The target is a single-stranded DNA-binding protein from Catenibacterium, possibly one domain of it: MYNQVFLVGRLAQMPDYEIINNYRKDALIHIMVYRPFDEVKGCRDYDLVPIILWRGLAEMINDTCHVGSVIAVKGRLNDLEDKPDYQGYRVMSVRAESFEVLDEKLKELQKPLTM

The starting binder is an antibody Fv: VH: EVKLQESGPSLVKPSQTLSLTCSVTGDSIMRHSWSWIRQFPGNRLEYMGFVISDEVNDYNPSLKSRISITRDTSKNQYYLDLNSVTTEDTAVYYCANLNLGYWGQGTTVTVSS VL: DIELTQSPATLSVTPGNSVSISCRASQSLRFAEDSYLLFWYQQKSHESPRLLIKYSKNLKSGIPSRFSGSGSGTDFTLSINSVETEDLAVYFCQQGRKAPYTFGGGTKLEIK

Co-folded model of the target and the binder:
């Protein structure tokens, strides 16, 4: 069975530990993913993609990222269990399996040569 | 404890640029996305936009041609510039983090001749 | 844009009684199973908004337990059990599901 999503984008929010600690075992973040070309005027040129993180990944993001960090996310598309979807649409979410912080690599490549 | 404080002029003339500063203490500005929200007479709240990096932001499409939100991580501040203001831009302006519910005290800006 | 319609616009209550405030969204606010990007704020006169409820039902730390949130999909409710005089304020719902984020028109709670 194949179900994989790969996204590269900028972290738009950090995980909310009040929610993880008190209410749910997972956290929500968004990443901002730029579209590959300009769309019609007045439209956004990016998508704010919601990503669901279980606690371990949320801790890793909190420890290694900041808002604006460029991250690569590997995950899965899962349906949201909205059984009474009359219109046949299902709301899908991305559940993260892993991520990689790309900022540090970009900083190293962009540094001027030093003596 | 994270605290936000707006600063800038309280009176701006029509056609000028409204420029506001939000100073953040208690945490690094790099830990959160930072928004500007305004409240018109009559209580209506309007999301204006947020900033997440030096070059990356989200703007309300209704303001897109006139708004710029930027940040300076070395000063732990972020900024609003709203160009070509009219009397309809008279409002209380808040800096905020909507995800965690941090809000400044708000600053009243009147656009008048 | 996702529109949020609050009702009633004004609500008068005697202290000790309970009230409910409705917020209806023009689109579903669901982002996960039983999770909705709907937030409730309280704004007292001459103050900034104060976050009460996250994700439709999760009470923010430090908020009195007499406040609660419920609802699903497009229909949400803020409830205040045993209203106190300090609860005099305007209450707003806010959606975080789709930018531009939007607010309800507010509900003014008056204390008799």
């Amino acid at each position: 069975m194949y179900n994989q999503v790969f996204l590269v984008g900028r972290l738009a929010q950090m995980p909310d530990y009040e929610i993880i600690n008190n209410y749910r075992k997972d956290a929500l973040i968004h990443i901002m993913v730029y579209r590959p070309f300009d769309e019609v005027k007045g439209c956004r040129d990016y998508d704010l993609v919601p990503i669901i993180l279980w606690r371990g990944l949320a801790e890793m993001i909190n420890d290694t990222c900041h808002v604006g960090s460029v991250i690569a996310v590997k995950g899965r598309l899962n349906d949201l269990e909205d059984k009474p979807d009359y219109q046949g649409y299902r709301v899908m979410s991305v559940r993260a399996e892993s991520f990689e912080v790309l900022d540090e690599k970009l900083k190293e490549l962009q540094k001027p040569l030093t003596m | 404890e994270v605290k936000l404080q707006e600063s800038g002029p309280s009176l701006v003339k029509p056609s000028q640029t409204l420029s506001l500063t939000c100073s953040v203490t208690g945490d690094s500005i790099m830990r959160h996305s930072w928004s500007w929200i305004r409240q018109f007479p009559g209580n209506r709240l309007e999301y204006m936009g947020f900033v997440i990096s030096d070059e990356v932001n989200d703007y309300n499409p209704s303001l897109k041609s006139r708004i710029s939100i930027t940040r300076d991580t070395s000063k732990n501040q972020y900024y609003l510039d709203l160009n070509s203001v009219t009397t309809e831009d008279t409002a209380v302006y808040y800096c905020a983090n909507l995800n965690l519910g941090y809000w400044g005290q708000g600053t009243t800006v009147t656009v008048s001749s | 844009d996702i529109e949020l319609t609050q009702s009633p616009a004004t609500l008068s209550v005697t202290p000790g009684n309970s009230v409910s405030i409705s917020c209806r969204a023009s689109q579903s606010l669901r982002f996960a199973e039983d999770s909705y990007l709907l937030f409730w704020y309280q704004q007292k006169s001459h103050e900034s908004p104060r976050l009460l409820i996250k994700y439709s039902k999760n009470l923010k730390s430090g908020i009195p337990s007499r406040f609660s949130g419920s609802g699903s999909g497009t229909d949400f409710t803020l409830s205040i059990n045993s209203v106190e005089t300090e609860d005099l304020a305007v209450y707003f719902c806010q959606q975080g599901r789709k930018a531009p984020y939007t607010f309800g028109g507010g509900t003014k709670l008056e204390i008799k």

The site combines hydrophobic strand residues (L28, M32, L48, I52) with charged loop residues (D16, E18, R44). Numbering is sequential along each chain, and residues without a VH or VL label are the target's. All structures are modelled, and whether binding improves, weakens or holds is calculated rather than measured. Each variant is compared with the reference, the best design so far, initially the starting Fv.

## VH 99 and VL 37

The first variant changes N to E at VH position 99, which grazes Q13 and D16, and L to F at VL position 37, which grazes L28 and H30. The pair is computed to be strongly unfavorable. No reliable pose emerges; a new negative charge near D16 may be repelled.

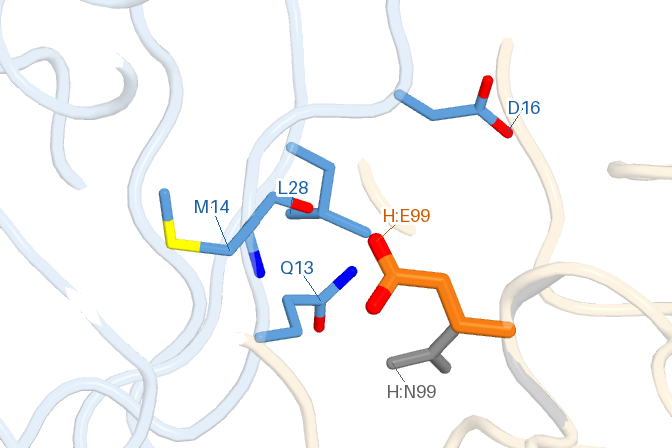
VH N to E at position 99, overlaid on the reference pose near Q13, D16 and L28, with the old side chain gray, the new orange and the target's residues blue. Here and below, any dashes link polar atoms that lie close in one sampled model; the text goes by what most predictions agree on, which may be fewer bonds.

## VH 33 and VL 55

VH S33 hydrogen-bonds to the A12 backbone, and VL Y55 rests against I19 and L28. Changing S to D at VH position 33 and Y to E at VL position 55 is computed to be very unfavorable. The model cannot place the binder confidently. Glutamate probably suits that hydrophobic patch poorly.

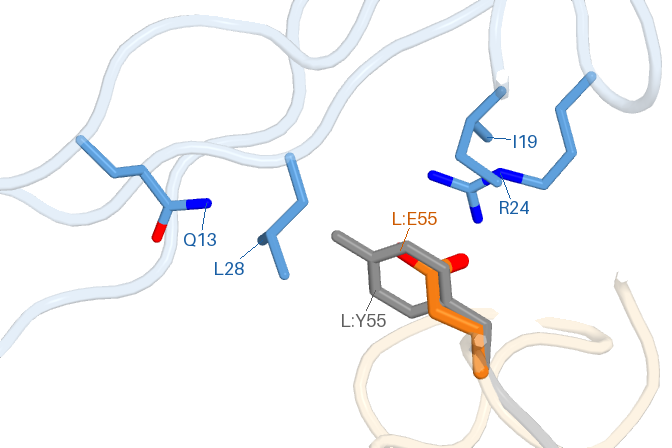
VL Y to E at position 55, overlaid on the reference pose near I19 and L28.

## VH 30 and VL 32

Here M changes to N at VH position 30, which contacts H66 and makes a backbone hydrogen bond with V67. A changes to V at VL position 32, against I52. The computed effect is strongly unfavorable, and the pose is uncertain. Branched valine may crowd a space that fits alanine.

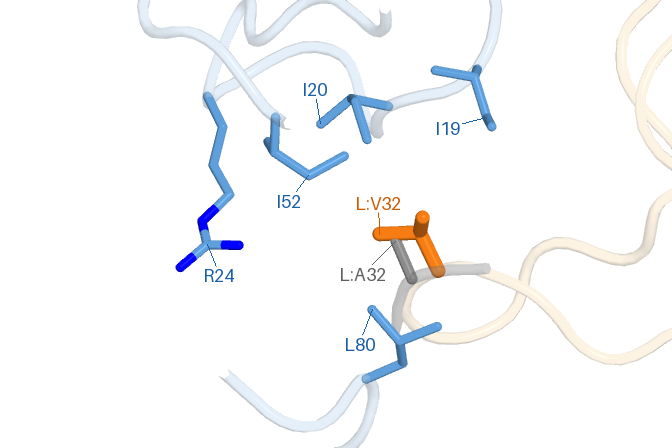
VL A to V at position 32, with I52 and L80.

## VH 30 and VL 56

This variant changes M to T at VH position 30, beside H66 and V67, and S to A at VL position 56, which has no lasting target contact. It is computed to be favorable and becomes the reference. Threonine keeps the V67 backbone bond but loses H66, while alanine still makes no steady contact. These contacts do not explain the gain.

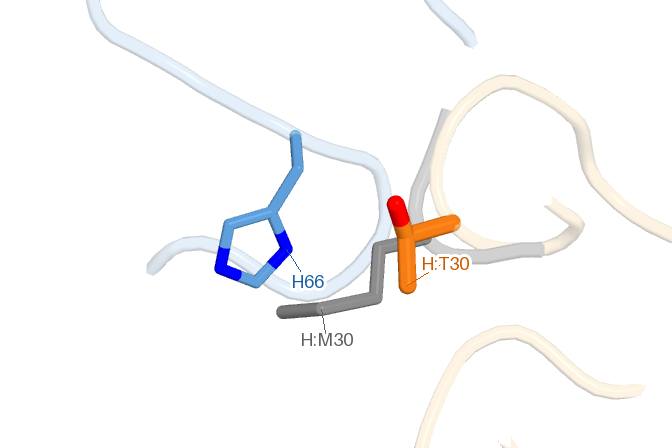
VH M to T at position 30, beside H66.

## VH 32 and 33

H changes to F at VH position 32, which brushes V67, and S to I at VH position 33, the partner of the A12 backbone. Together they are computed to be highly unfavorable. Phenylalanine adds no contact, isoleucine trades the hydrogen bond for packing on A12 and Q13, and VH P61 loses R44. The added bulk may shift the binder.

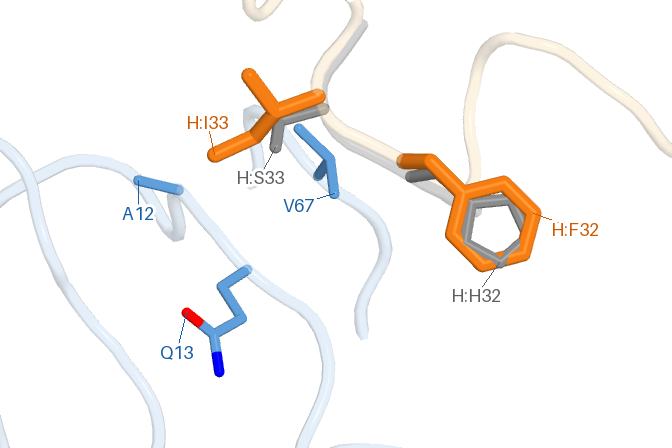
VH H to F at position 32 and S to I at position 33, with A12, Q13 and V67.

## VH 30 and VL 31

VH T30 bonds to V67 through its backbone, and VL F31 lies against I19, L28 and I52. The changes are T to Y at VH position 30 and F to T at VL position 31. The result is computed to be strongly unfavorable, with no dependable pose. Threonine is probably too small and polar to replace the ring.

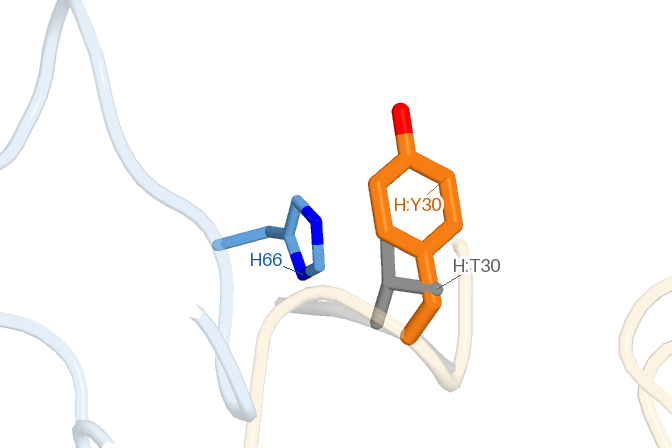
VH T to Y at position 30, overlaid on the reference pose beside H66.

## VL 34 and 99

D changes to G at VL position 34, which skims K83, and A to L at VL position 99, whose backbone hydrogen-bonds to R44. This combination is computed to be favorable and is carried forward. Leucine keeps that bond and adds packing against R44 and L48, while glycine grazes I20 and N21. Burying more hydrophobic surface plausibly helps, even though VH S33 loses its bond to A12.

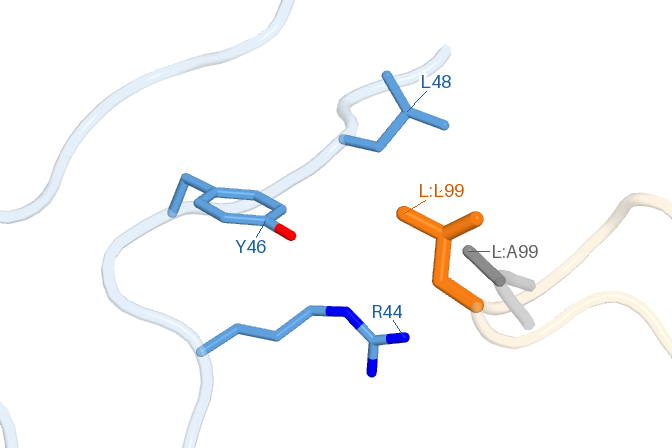
VL A to L at position 99, with R44, Y46 and L48.

## VL 31 and 55

F changes to M at VL position 31, over I19, L28 and I52. Y changes to G at VL position 55, which now hydrogen-bonds to D16 and contacts D16, E18, I19 and L28. The variant is computed to be very unfavorable and yields no trustworthy pose. Removing both rings likely leaves their shared hydrophobic patch poorly covered.

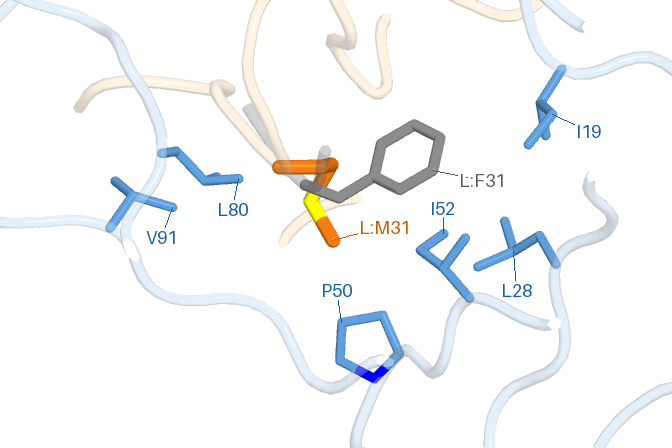
VL F to M at position 31, overlaid on the reference pose near I19, L28 and I52.

## VL 99 and 100

VL L99 engages R44 and L48, while VL P100 only brushes R44. Changing L to M at position 99 and P to D at position 100 is computed to be unfavorable. Aspartate forms a salt bridge with R44, but methionine loses the backbone bond there, contacting A12, Q13, H30 and L48. VH P61, VL L37 and VL Y55 each lose a contact, so the salt bridge seems to come at the cost of the wider fit.

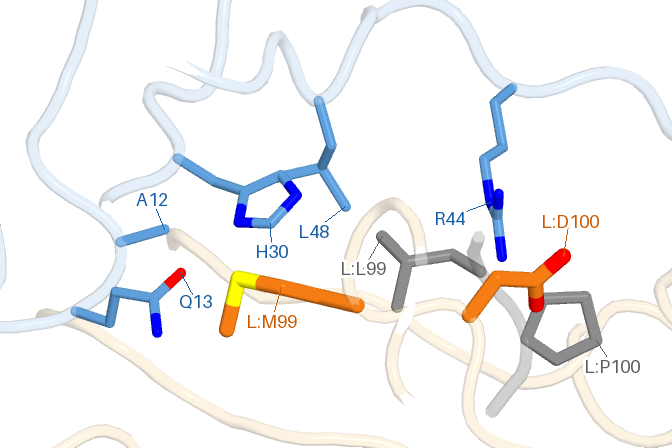
VL L to M at position 99 and P to D at position 100, with the reference overlaid on the new pose near H30, R44 and L48.

## VH 30 and 56

T changes to I at VH position 30, backbone-bonded to V67, and V to T at VH position 56, against R10, M32 and Y34. The computed effect is neutral, so the reference stays. Isoleucine restores contact with H66, and threonine gains a hydrogen bond to R10 but loses Y34, possibly an even trade.

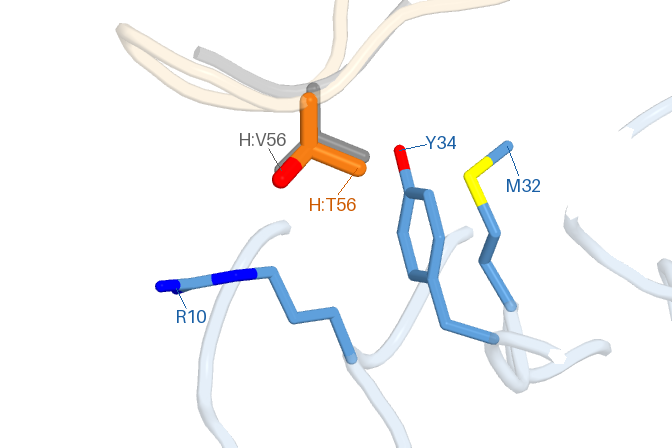
VH V to T at position 56, with R10, M32 and Y34.

## VH 56 and VL 35

V to T at VH position 56, over R10, M32 and Y34, is now paired with S to N at VL position 35, which grazes I20. This pairing is computed to be favorable and becomes the reference. Threonine again bonds to R10, while asparagine meets I19 and I20 and hydrogen-bonds to the I20 backbone. Its longer reach may explain the gain, though neither change is tested alone.

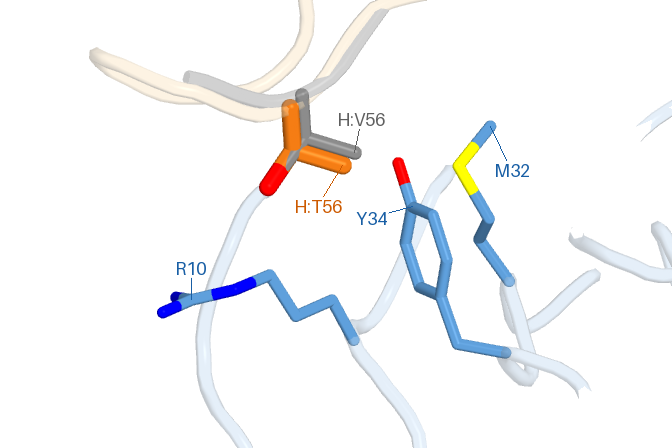
VH V to T at position 56, facing R10, M32 and Y34.

## VH 59 and VL 58

Y changes to D at VH position 59, which skims R44 and Y46. N changes to R at VL position 58, which bonds to the E18 backbone and contacts I20. The pair is computed to be neutral and is not kept. Aspartate stays marginal, arginine adds a bond to the I19 backbone, and VH E55 gains a salt bridge with R10. Such polar contacts may merely replace bonds to water.

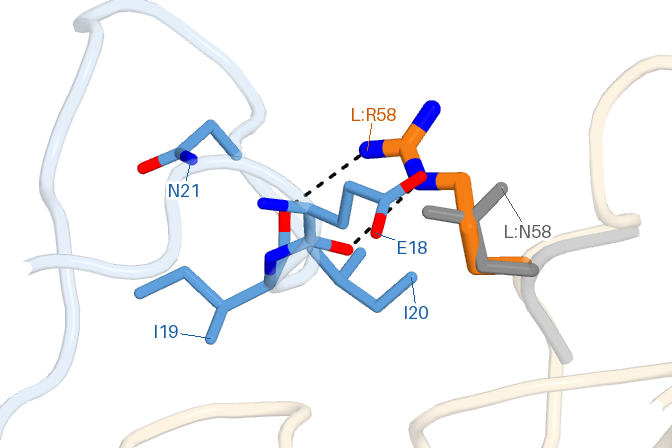
VL N to R at position 58, with E18, I19 and I20.

## VL 30 and 33

VL R30 packs against L80 and bonds to its backbone, while VL E33 just reaches it. With R to A at position 30 and E to P at position 33, computed binding is essentially unchanged, and the reference stands. Alanine gives up the bond, but proline takes over the packing, VL F31 gains P50 and VL Y36 bonds to D82, perhaps compensating.

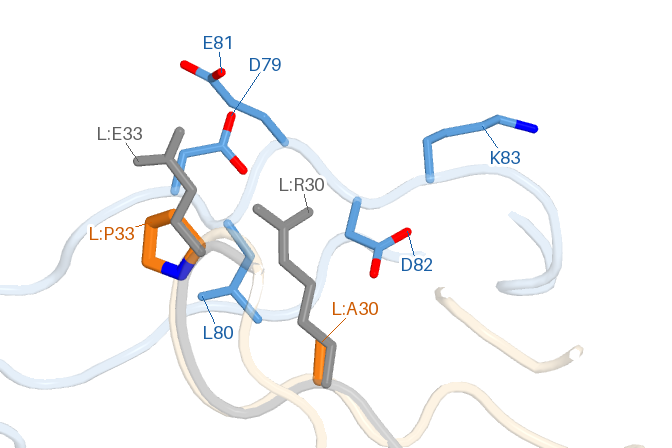
VL R to A at position 30 and E to P at position 33, with L80 and D82.

## VL 37 and 58

L changes to F at VL position 37, lightly touching L28 and H30, and N to V at VL position 58, which engages E18 and I20. The outcome is computed to be neutral, and neither is retained. Phenylalanine packs against L28, H30 and P50, possibly offsetting valine's loss of the E18 bond. That the ring fits here casts suspicion on VH E99 in the first variant.

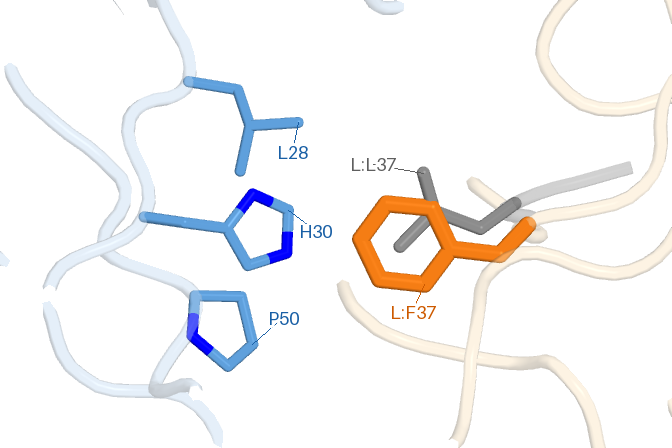
VL L to F at position 37, with L28, H30 and P50.

## VH 32 and VL 55

H changes to F at VH position 32, near V67, and Y to D at VL position 55, which spans D16, E18, I19 and L28. This is computed to be strongly unfavorable, with no convincing pose. Aspartate removes the ring and likely repels D16 and E18, though VH F32 also appears in an earlier unfavorable variant.

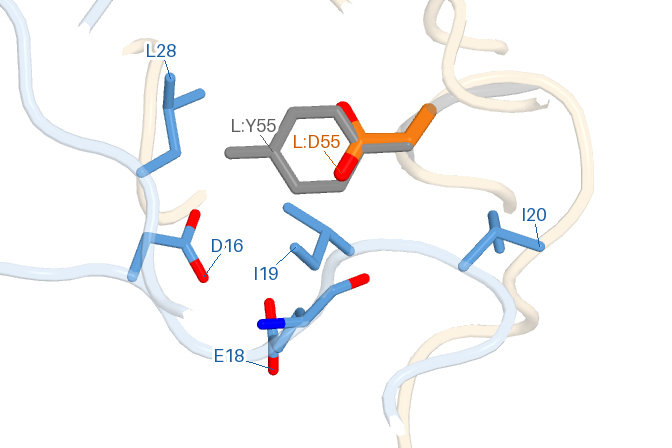
VL Y to D at position 55, overlaid on the reference pose near D16, E18, I19 and L28.

## VH 31 and VL 58

R changes to K at VH position 31, by now only brushing M14 and V67, and N to R at VL position 58, beside E18 and I20. The computed effect is neutral, leaving the reference in place. Lysine remains peripheral, and arginine bonds to the E18 and I19 backbones but loses I20. Both positions appear tolerant.

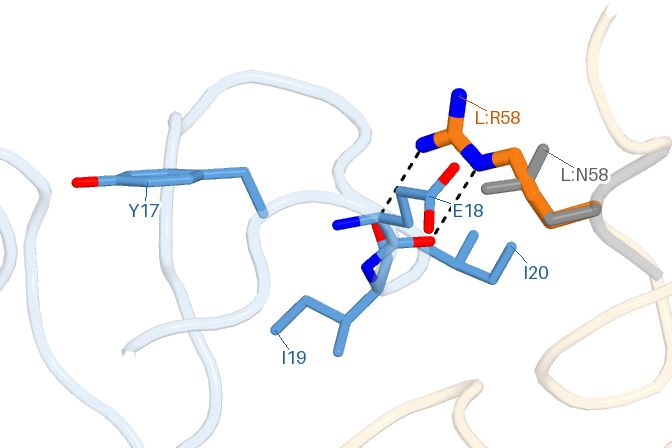
VL N to R at position 58, alongside E18, I19 and I20.

## VH 53 and VL 34

S changes to W at VH position 53, which grazes R10 and G68, and G to A at VL position 34, which grazes I20. The variant is computed to be highly unfavorable, and no pose is well supported. Tryptophan may simply lack room, although alanine could also restrict its loop.

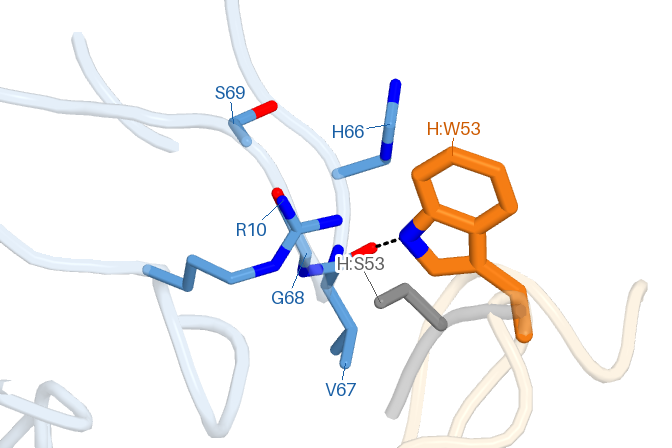
VH S to W at position 53, with R10 and G68.

## What the target wants

The best design, confidently posed and predicted to bind far better than the start, is: VH: EVKLQESGPSLVKPSQTLSLTCSVTGDSITRHSWSWIRQFPGNRLEYMGFVISDETNDYNPSLKSRISITRDTSKNQYYLDLNSVTTEDTAVYYCANLNLGYWGQGTTVTVSS VL: DIELTQSPATLSVTPGNSVSISCRASQSLRFAEGNYLLFWYQQKSHESPRLLIKYAKNLKSGIPSRFSGSGSGTDFTLSINSVETEDLAVYFCQQGRKLPYTFGGGTKLEIK

It carries VH T30 and T56 and VL G34, N35, A56 and L99.

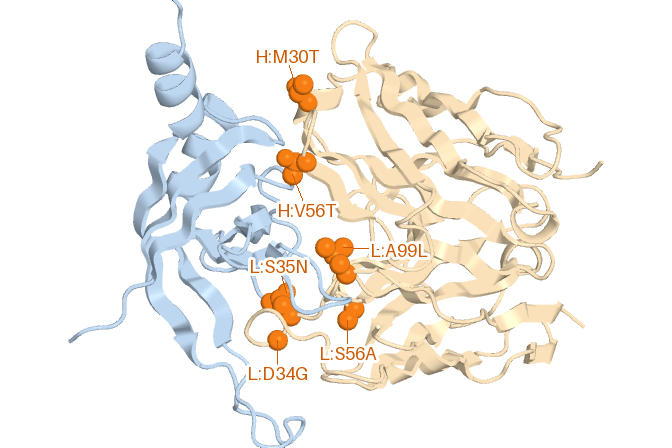
The final complex, target pale blue and binder pale orange, with changed side chains as orange spheres.

The predictions favor aromatic rings at VL 31 and 55 over the I19, L28 and I52 patch, a small residue at VL 32, and leucine at VL 99 against R44 and L48. VH F50 and I52 supply hydrophobic cover for M32, A12 and V67. Around these, polar groups match the target: VH T56 with R10, VH D58 with R44 and Y46, VL N35 with the I20 backbone, and VL K54 and K60 with the acidic D16–E18 stretch. VH 30 holds V67 through its backbone, with threonine or isoleucine fitting.

Because changes come in pairs, individual effects remain inferences. Still, the predictions argue against removing either VL ring, placing acids near D16 and E18, or adding bulk at VH 32, 33 and 53. Extra contacts alone do not guarantee better predicted binding.